Engineer: The target is an anti-sigma factor antagonist from Nitrospinota: MASQGIEIAKANNNGIVSLSLKGYMDMNSSPDVREVLTQHFGGGTKAIIVDLSEVPYIDSSGIATLVEGLQWSHSSEKKFRLVGLTPTVKDIFEIARLLQVFEVFGTLEEATQGV

The starting binder is a nanobody: QVQLVESGGGLVQPGGSLRLSCAASGFLPGLFRFFAMGWFRQAPGQGLEAVAAISGDGDITYYADSVKGRFTISRDNSKNTLYLQMNSLRAEDTAVYYCAAGSFRELLQGGEPYYWGQGTLVTVSS

Predicted structure:
Amino acid sequence: MASQGIEIAKANNNGIVSLSLKGYMDMNSSPDVREVLTQHFGGGTKAIIVDLSEVPYIDSSGIATLVEGLQWSHSSEKKFRLVGLTPTVKDIFEIARLLQVFEVFGTLEEATQGV
Amino acid sequence: QVQLVESGGGLVQPGGSLRLSCAASGFLPGLFRFFAMGWFRQAPGQGLEAVAAISGDGDITYYADSVKGRFTISRDNSKNTLYLQMNSLRAEDTAVYYCAAGSFRELLQGGEPYYWGQGTLVTVSS
């Protein structure tokens, strides 16, 4: 049983930070994602967009990480947006009643509008 | 802004009991339940010690060996509140107790919680 990391690709375009994740977002990988996210909880950031289109599974640790990002966006009056929920992740969000909580988009282009 | 505020500390004799509370504010409605919660303590001249932790929905708990059987962690997600019932208190339980929120793994490993309280002092002395 090998521990798996998550691939994190980051881009920052004039304060719009996008994180593209590939792999499971679980208790083993979520600390790495959190570390990258919190680096951008700052004054230069206008929005954080998390691309989940290559995330086939998320657990309670991954959900807590995303909820922390949403809490940041409300406390700072910035944006925290999600892109590309896979079918399993979408079902998990629906069961946890998170679909109405996050701003979720189909594409990165859609998620950057109004920012 | 998320804030955690502890209460219920004080002076108690050995063998006595105290109940600590941690009131969470600033969470968006319904989101407190997504965070694991824990109690940490720091005795004079000592490092920070994880005391107990509880999962977001309350179904999994952890206790340090030093408190197992004497302390009970619980939470009330309808009131955004975490509790620590401390029974059979001993002098070595004297410490500042901190409430924390984060992921369950980080609370268990002494990692960096997402939110910290300011602490409440518990003194066990005759």
């Amino acid at each position: 049983m090998a521990s798996q990391g998550i691939e994190i690709a980051k881009a920052n375009n004039n304060g719009i930070v996008s994180l593209s994740l590939k792999g499971y977002m679980d208790m083993n990988s979520s600390p790495d994602v959190r570390e990258v996210l919190t680096q951008h909880f700052g004054g230069g950031t206008k929005a954080i967009i998390v691309d989940l289109s290559e995330v086939p599974y998320i657990d309670s640790s991954g959900i807590a990480t995303l909820v922390e990002g949403l809490q940041w966006s409300h406390s700072s009056e910035k944006k925290f947006r999600l892109v590309g929920l896979t079918p399993t992740v979408k079902d998990i969000f629906e069961i946890a009643r998170l679909l109405q909580v996050f701003e979720v988009f189909g594409t990165l282009e859609e998620a950057t509008q109004g920012v | 802004q998320v804030q955690l505020v502890e209460s219920g500390g004080g002076l108690v004799q050995p063998g006595g009991s105290l109940r600590l509370s941690c009131a969470a504010s600033g969470f968006l409605p319904g989101l407190f339940r997504f965070f694991a919660m824990g109690w940490f303590r720091q005795a004079p001249g000592q490092g920070l010690e994880a005391v107990a932790a509880i999962s977001g929905d309350g179904d999994i708990t952890y206790y340090a060996d030093s408190v197992k059987g004497r302390f009970t962690i619980s939470r009330d997600n309808s009131k955004n509140t975490l509790y620590l019932q401390m029974n059979s208190l001993r002098a070595e339980d004297t410490a500042v107790y901190y409430c924390a929120a984060g992921s369950f793994r980080e609370l268990l490993q002494g990692g960096e919680p997402y939110y910290w309280g300011q602490g409440t002092l518990v003194t066990v002395s005759s």

How does it sit?

Analyst: All structures and binding effects here are computed, not measured. Numbering runs sequentially along each chain, without an antibody scheme. In the binder's CDR1, L28, L31, F34 and F35 cover a largely helical target surface including I63, V67, L70 and L98. CDR3 reaches the target's M27, R34 and E68.

Engineer: Binder Y114, in CDR3, lies against target R34, A64 and E68 and hydrogen-bonds to T65. What does Y114G do?

Analyst: It is predicted to bind far more weakly, and no reliable pose emerges. Glycine probably leaves a gap and loosens the loop. The starting design remains the template, the best so far on which each mutation is made.

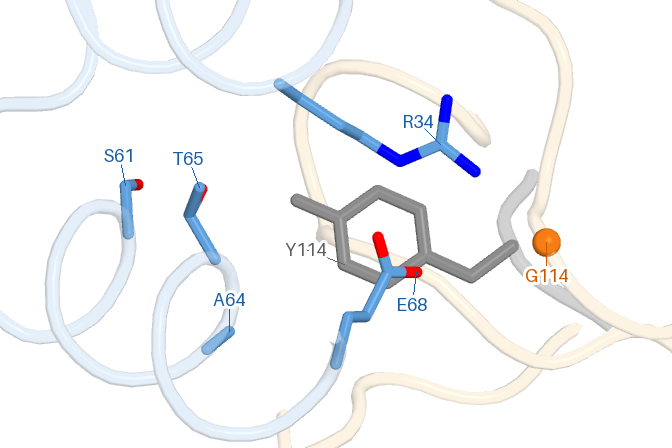
Y114G near target R34, T65 and E68, with the old side chain gray, the new residue orange and target residues blue. Each close-up shows one of several predicted models, with close polar atoms joined by dashes; the discussion ignores those that don't recur across predictions.

Engineer: Binder L31, in CDR1, touches target V67 and V101. What about L31Y?

Analyst: Predicted binding is much weaker than the template's, and the binder's placement is uncertain. Tyrosine may be too bulky or polar beside those valines.

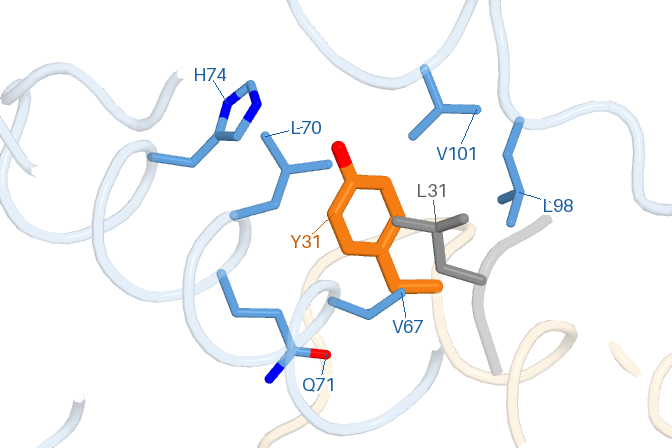
L31Y near target V67, L70 and V101.

Engineer: Binder F34, also in CDR1, contacts target I63, V67, A96 and L98. How does F34E fare?

Analyst: This variant is predicted to bind far more weakly, with no dependable pose. Burying a carboxylate among nonpolar side chains is likely costly.

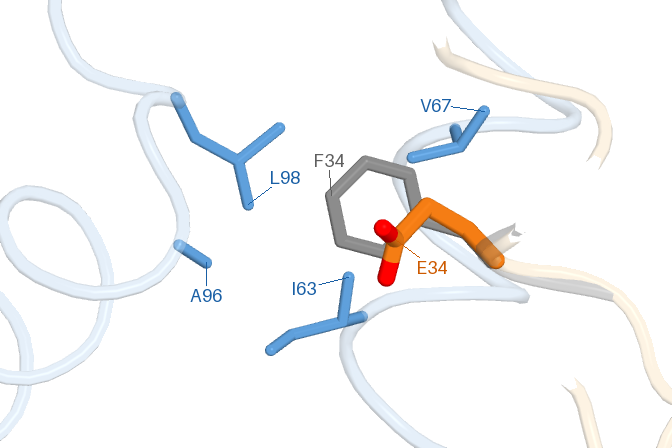
F34E laid onto the earlier design's pose, near target I63, V67, A96 and L98.

Engineer: Its neighbour F35 rests on target V67 and E68. And F35N?

Analyst: Weaker binding is predicted, so the template stands. Asparagine makes no lasting contact, although binder E112 gains a backbone hydrogen bond to target R34. Losing the nonpolar cover over target V67 probably outweighs that.

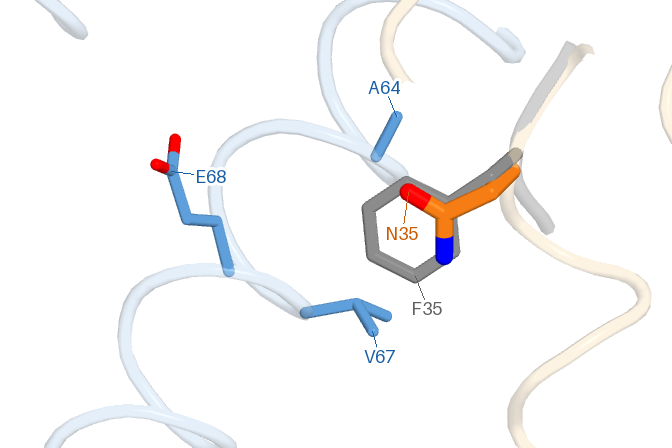
F35N near target A64, V67 and E68.

Engineer: Y114F keeps the binder's ring against target R34, A64 and E68 but removes the hydroxyl. What follows?

Analyst: It is predicted to bind more tightly and becomes the template. The ring holds those contacts and now rests against target T65 without a hydrogen bond. Perhaps that bond never repaid the cost of accommodating the hydroxyl.

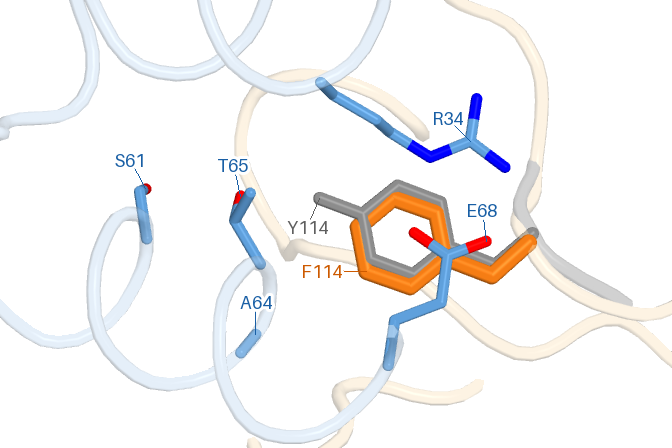
Y114F near target R34, A64, T65 and E68.

Engineer: Binder F114 now meets target R34, A64, T65 and E68. What does F114H bring?

Analyst: Tighter predicted binding, so H114 is carried forward. Histidine keeps the packing and hydrogen-bonds to target R34 and E68, with a backbone bond to R34 too. Binder F35 gains target A64, while binder E106 leaves target P31. A compact polar ring seems to suit these charged neighbours.

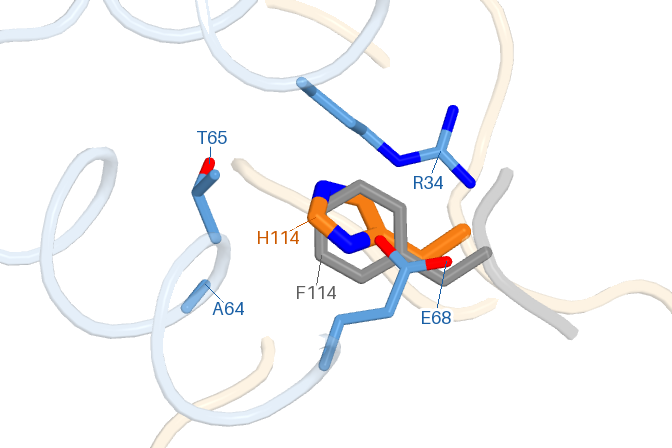
F114H near target R34, A64, T65 and E68.

Engineer: In CDR1, binder L28 lies against target L70, Q71 and H74, its backbone bonded to Q71. What happens with L28R?

Analyst: The mutant is predicted to bind much more weakly. Arginine keeps the backbone bond but loses packing against target Q71. Despite new contacts elsewhere, binder R33 loses its bond to target A96, and binder F34 leaves target I63. A long, charged side chain may unsettle CDR1.

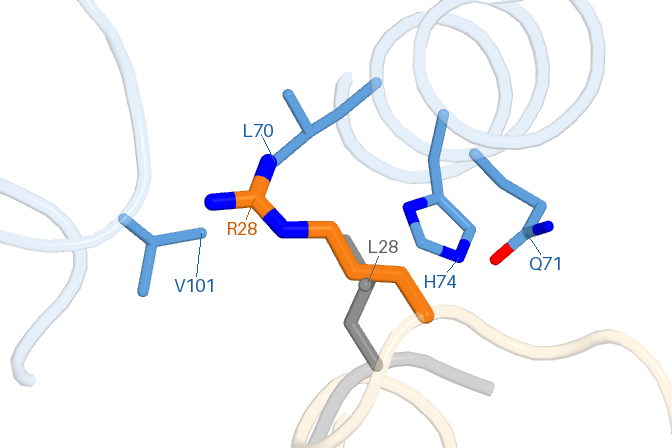
L28R near target L70, Q71 and H74.

Engineer: Binder Y115, in CDR3, only grazes target E68 and Q71. How about Y115K?

Analyst: Predicted binding weakens sharply. Lysine finds no stable partner, even with target E68 nearby. The contacts don't explain so large a loss, though tyrosine may support the loop's shape.

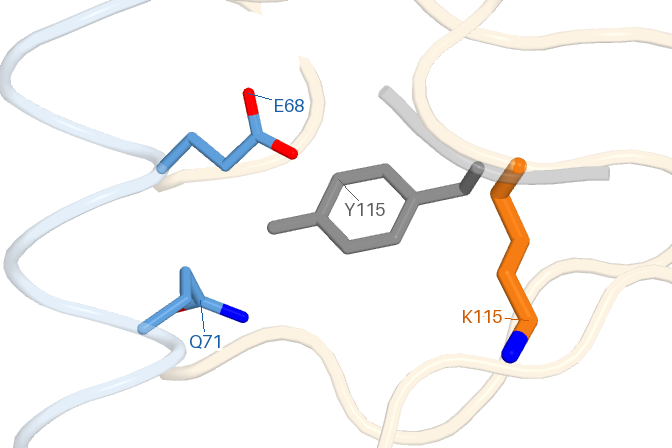
Y115K near target E68 and Q71.

Engineer: This round, L28Q replaces the binder leucine on target L70, Q71 and H74 with a neutral amide. The result?

Analyst: It is predicted to bind far more weakly than the template. Glutamine retains target Q71 and H74 but loses L70, while CDR3 gains contacts with target S61 and M27. Together with L28R, this suggests the position needs a nonpolar side chain.

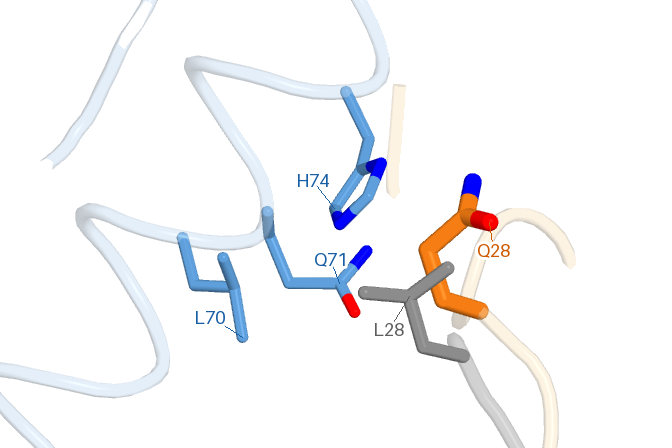
L28Q near target L70, Q71 and H74.

Engineer: Binder F27, in CDR1, just brushes target Q71. What does F27L do?

Analyst: The prediction is weaker binding, although leucine now sits against target Q71. Contacts alone don't account for that; the ring might help organize CDR1.

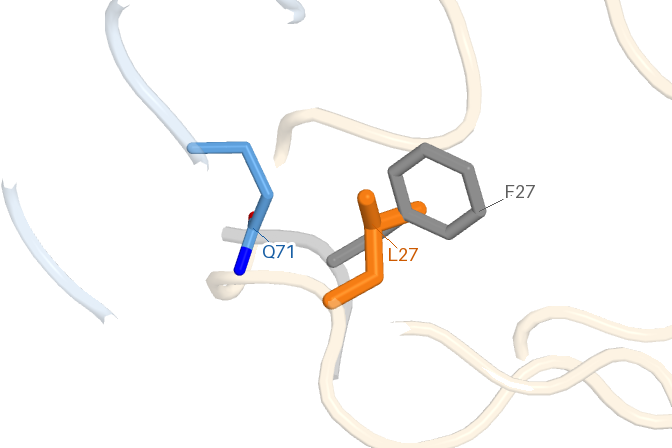
F27L near target Q71.

Engineer: Binder F34 currently touches target I63, V67 and L98. And F34I?

Analyst: This design is predicted to bind more tightly and becomes the template. Isoleucine keeps only target L98, but binder R33, E106 and Q109 gain contacts with target R97, S61 and M27 respectively. A smaller, still nonpolar residue may let both loops settle differently.

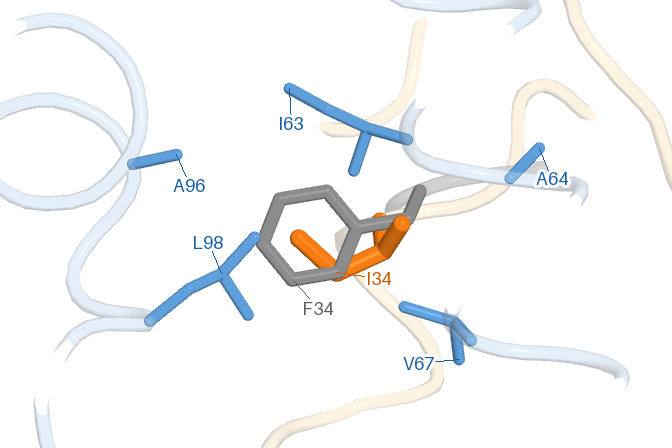
F34I near target I63, V67 and L98.

Engineer: Binder R105, in CDR3, leans on target M27. What comes of R105F?

Analyst: Predicted binding is essentially unchanged, and the template keeps arginine. Phenylalanine also meets target M27, while binder Q109 loses it. Either side chain apparently offers the methionine an adequate surface.

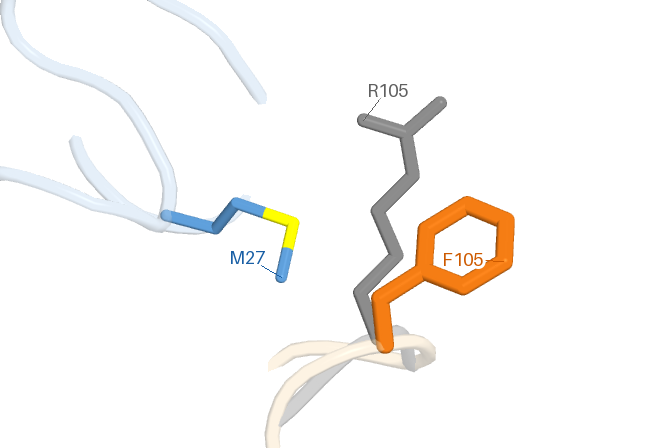
R105F near target M27.

Engineer: Binder H114 hydrogen-bonds to target R34 and E68 and touches A64 and T65. What about H114V?

Analyst: Far weaker binding is predicted. Valine keeps the backbone bond to target R34 and touches E68, but loses the side-chain bonds and the contacts with A64 and T65. It is probably too short to fill the site.

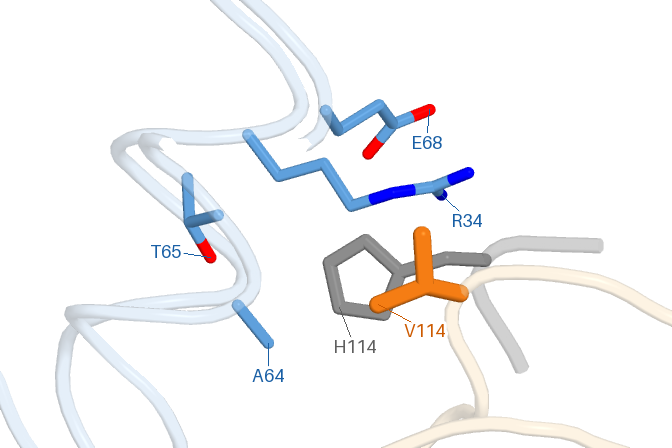
H114V near target R34, A64, T65 and E68.

Engineer: H114Y swaps that histidine, bonded to target R34 and E68, for the original tyrosine. How does it compare?

Analyst: It is predicted to bind much more weakly than the template. Tyrosine packs across the site and hydrogen-bonds to target T65 and the backbone of S61, but no longer to R34 or E68. The choice of bonding partners seems to matter, and the larger ring may fit less well.

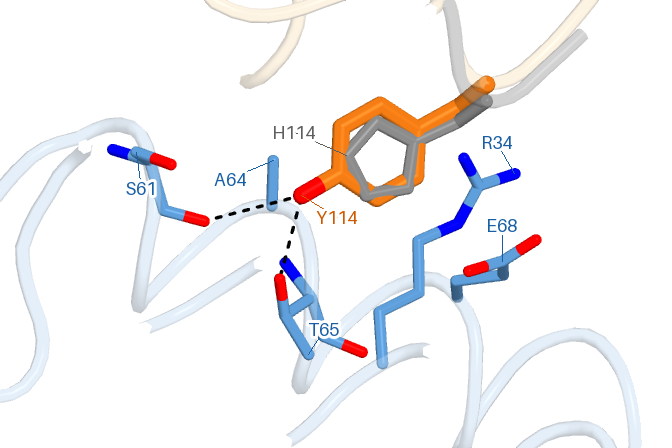
H114Y near target R34, S61, T65 and E68.

Engineer: And F27D, at the binder phenylalanine that skims target Q71?

Analyst: Predicted binding is far weaker, with no trustworthy pose. As with F27L, losing the ring may disturb CDR1, and a charge could worsen that.

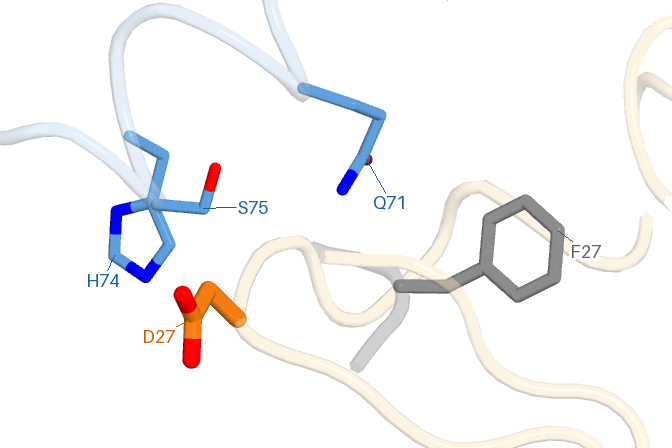
F27D laid onto the earlier design's pose, near target Q71, H74 and S75.

Engineer: Which design comes out best?

Analyst: The one carrying F34I and Y114H, which has a confidently modelled interface and is predicted to bind far more tightly than the start: QVQLVESGGGLVQPGGSLRLSCAASGFLPGLFRIFAMGWFRQAPGQGLEAVAAISGDGDITYYADSVKGRFTISRDNSKNTLYLQMNSLRAEDTAVYYCAAGSFRELLQGGEPHYWGQGTLVTVSS

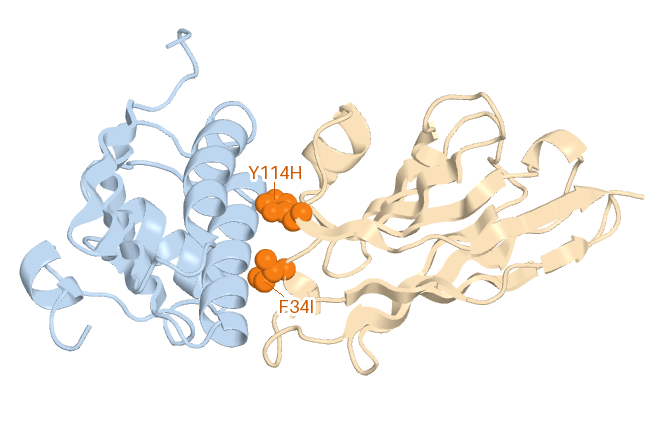
The whole final complex, with the target pale blue, the binder pale orange and side chains differing from the start as orange spheres.

Engineer: What does this target want from a binder?

Analyst: The predictions favor nonpolar CDR1 side chains over the target's V67, L70, L98 and V101: leucines at binder positions 28 and 31, isoleucine at 34 and phenylalanine at 35. In CDR3, they favor histidine at 114, bonding to target R34 and E68, while binder position 105 accepts arginine or phenylalanine against target M27.

On the binder, they argue against polar or charged replacements at 28, 34 and 35, tyrosine at 31, and glycine, valine or tyrosine at 114. They also favor keeping the aromatic F27 and Y115, even though both make little contact with the target.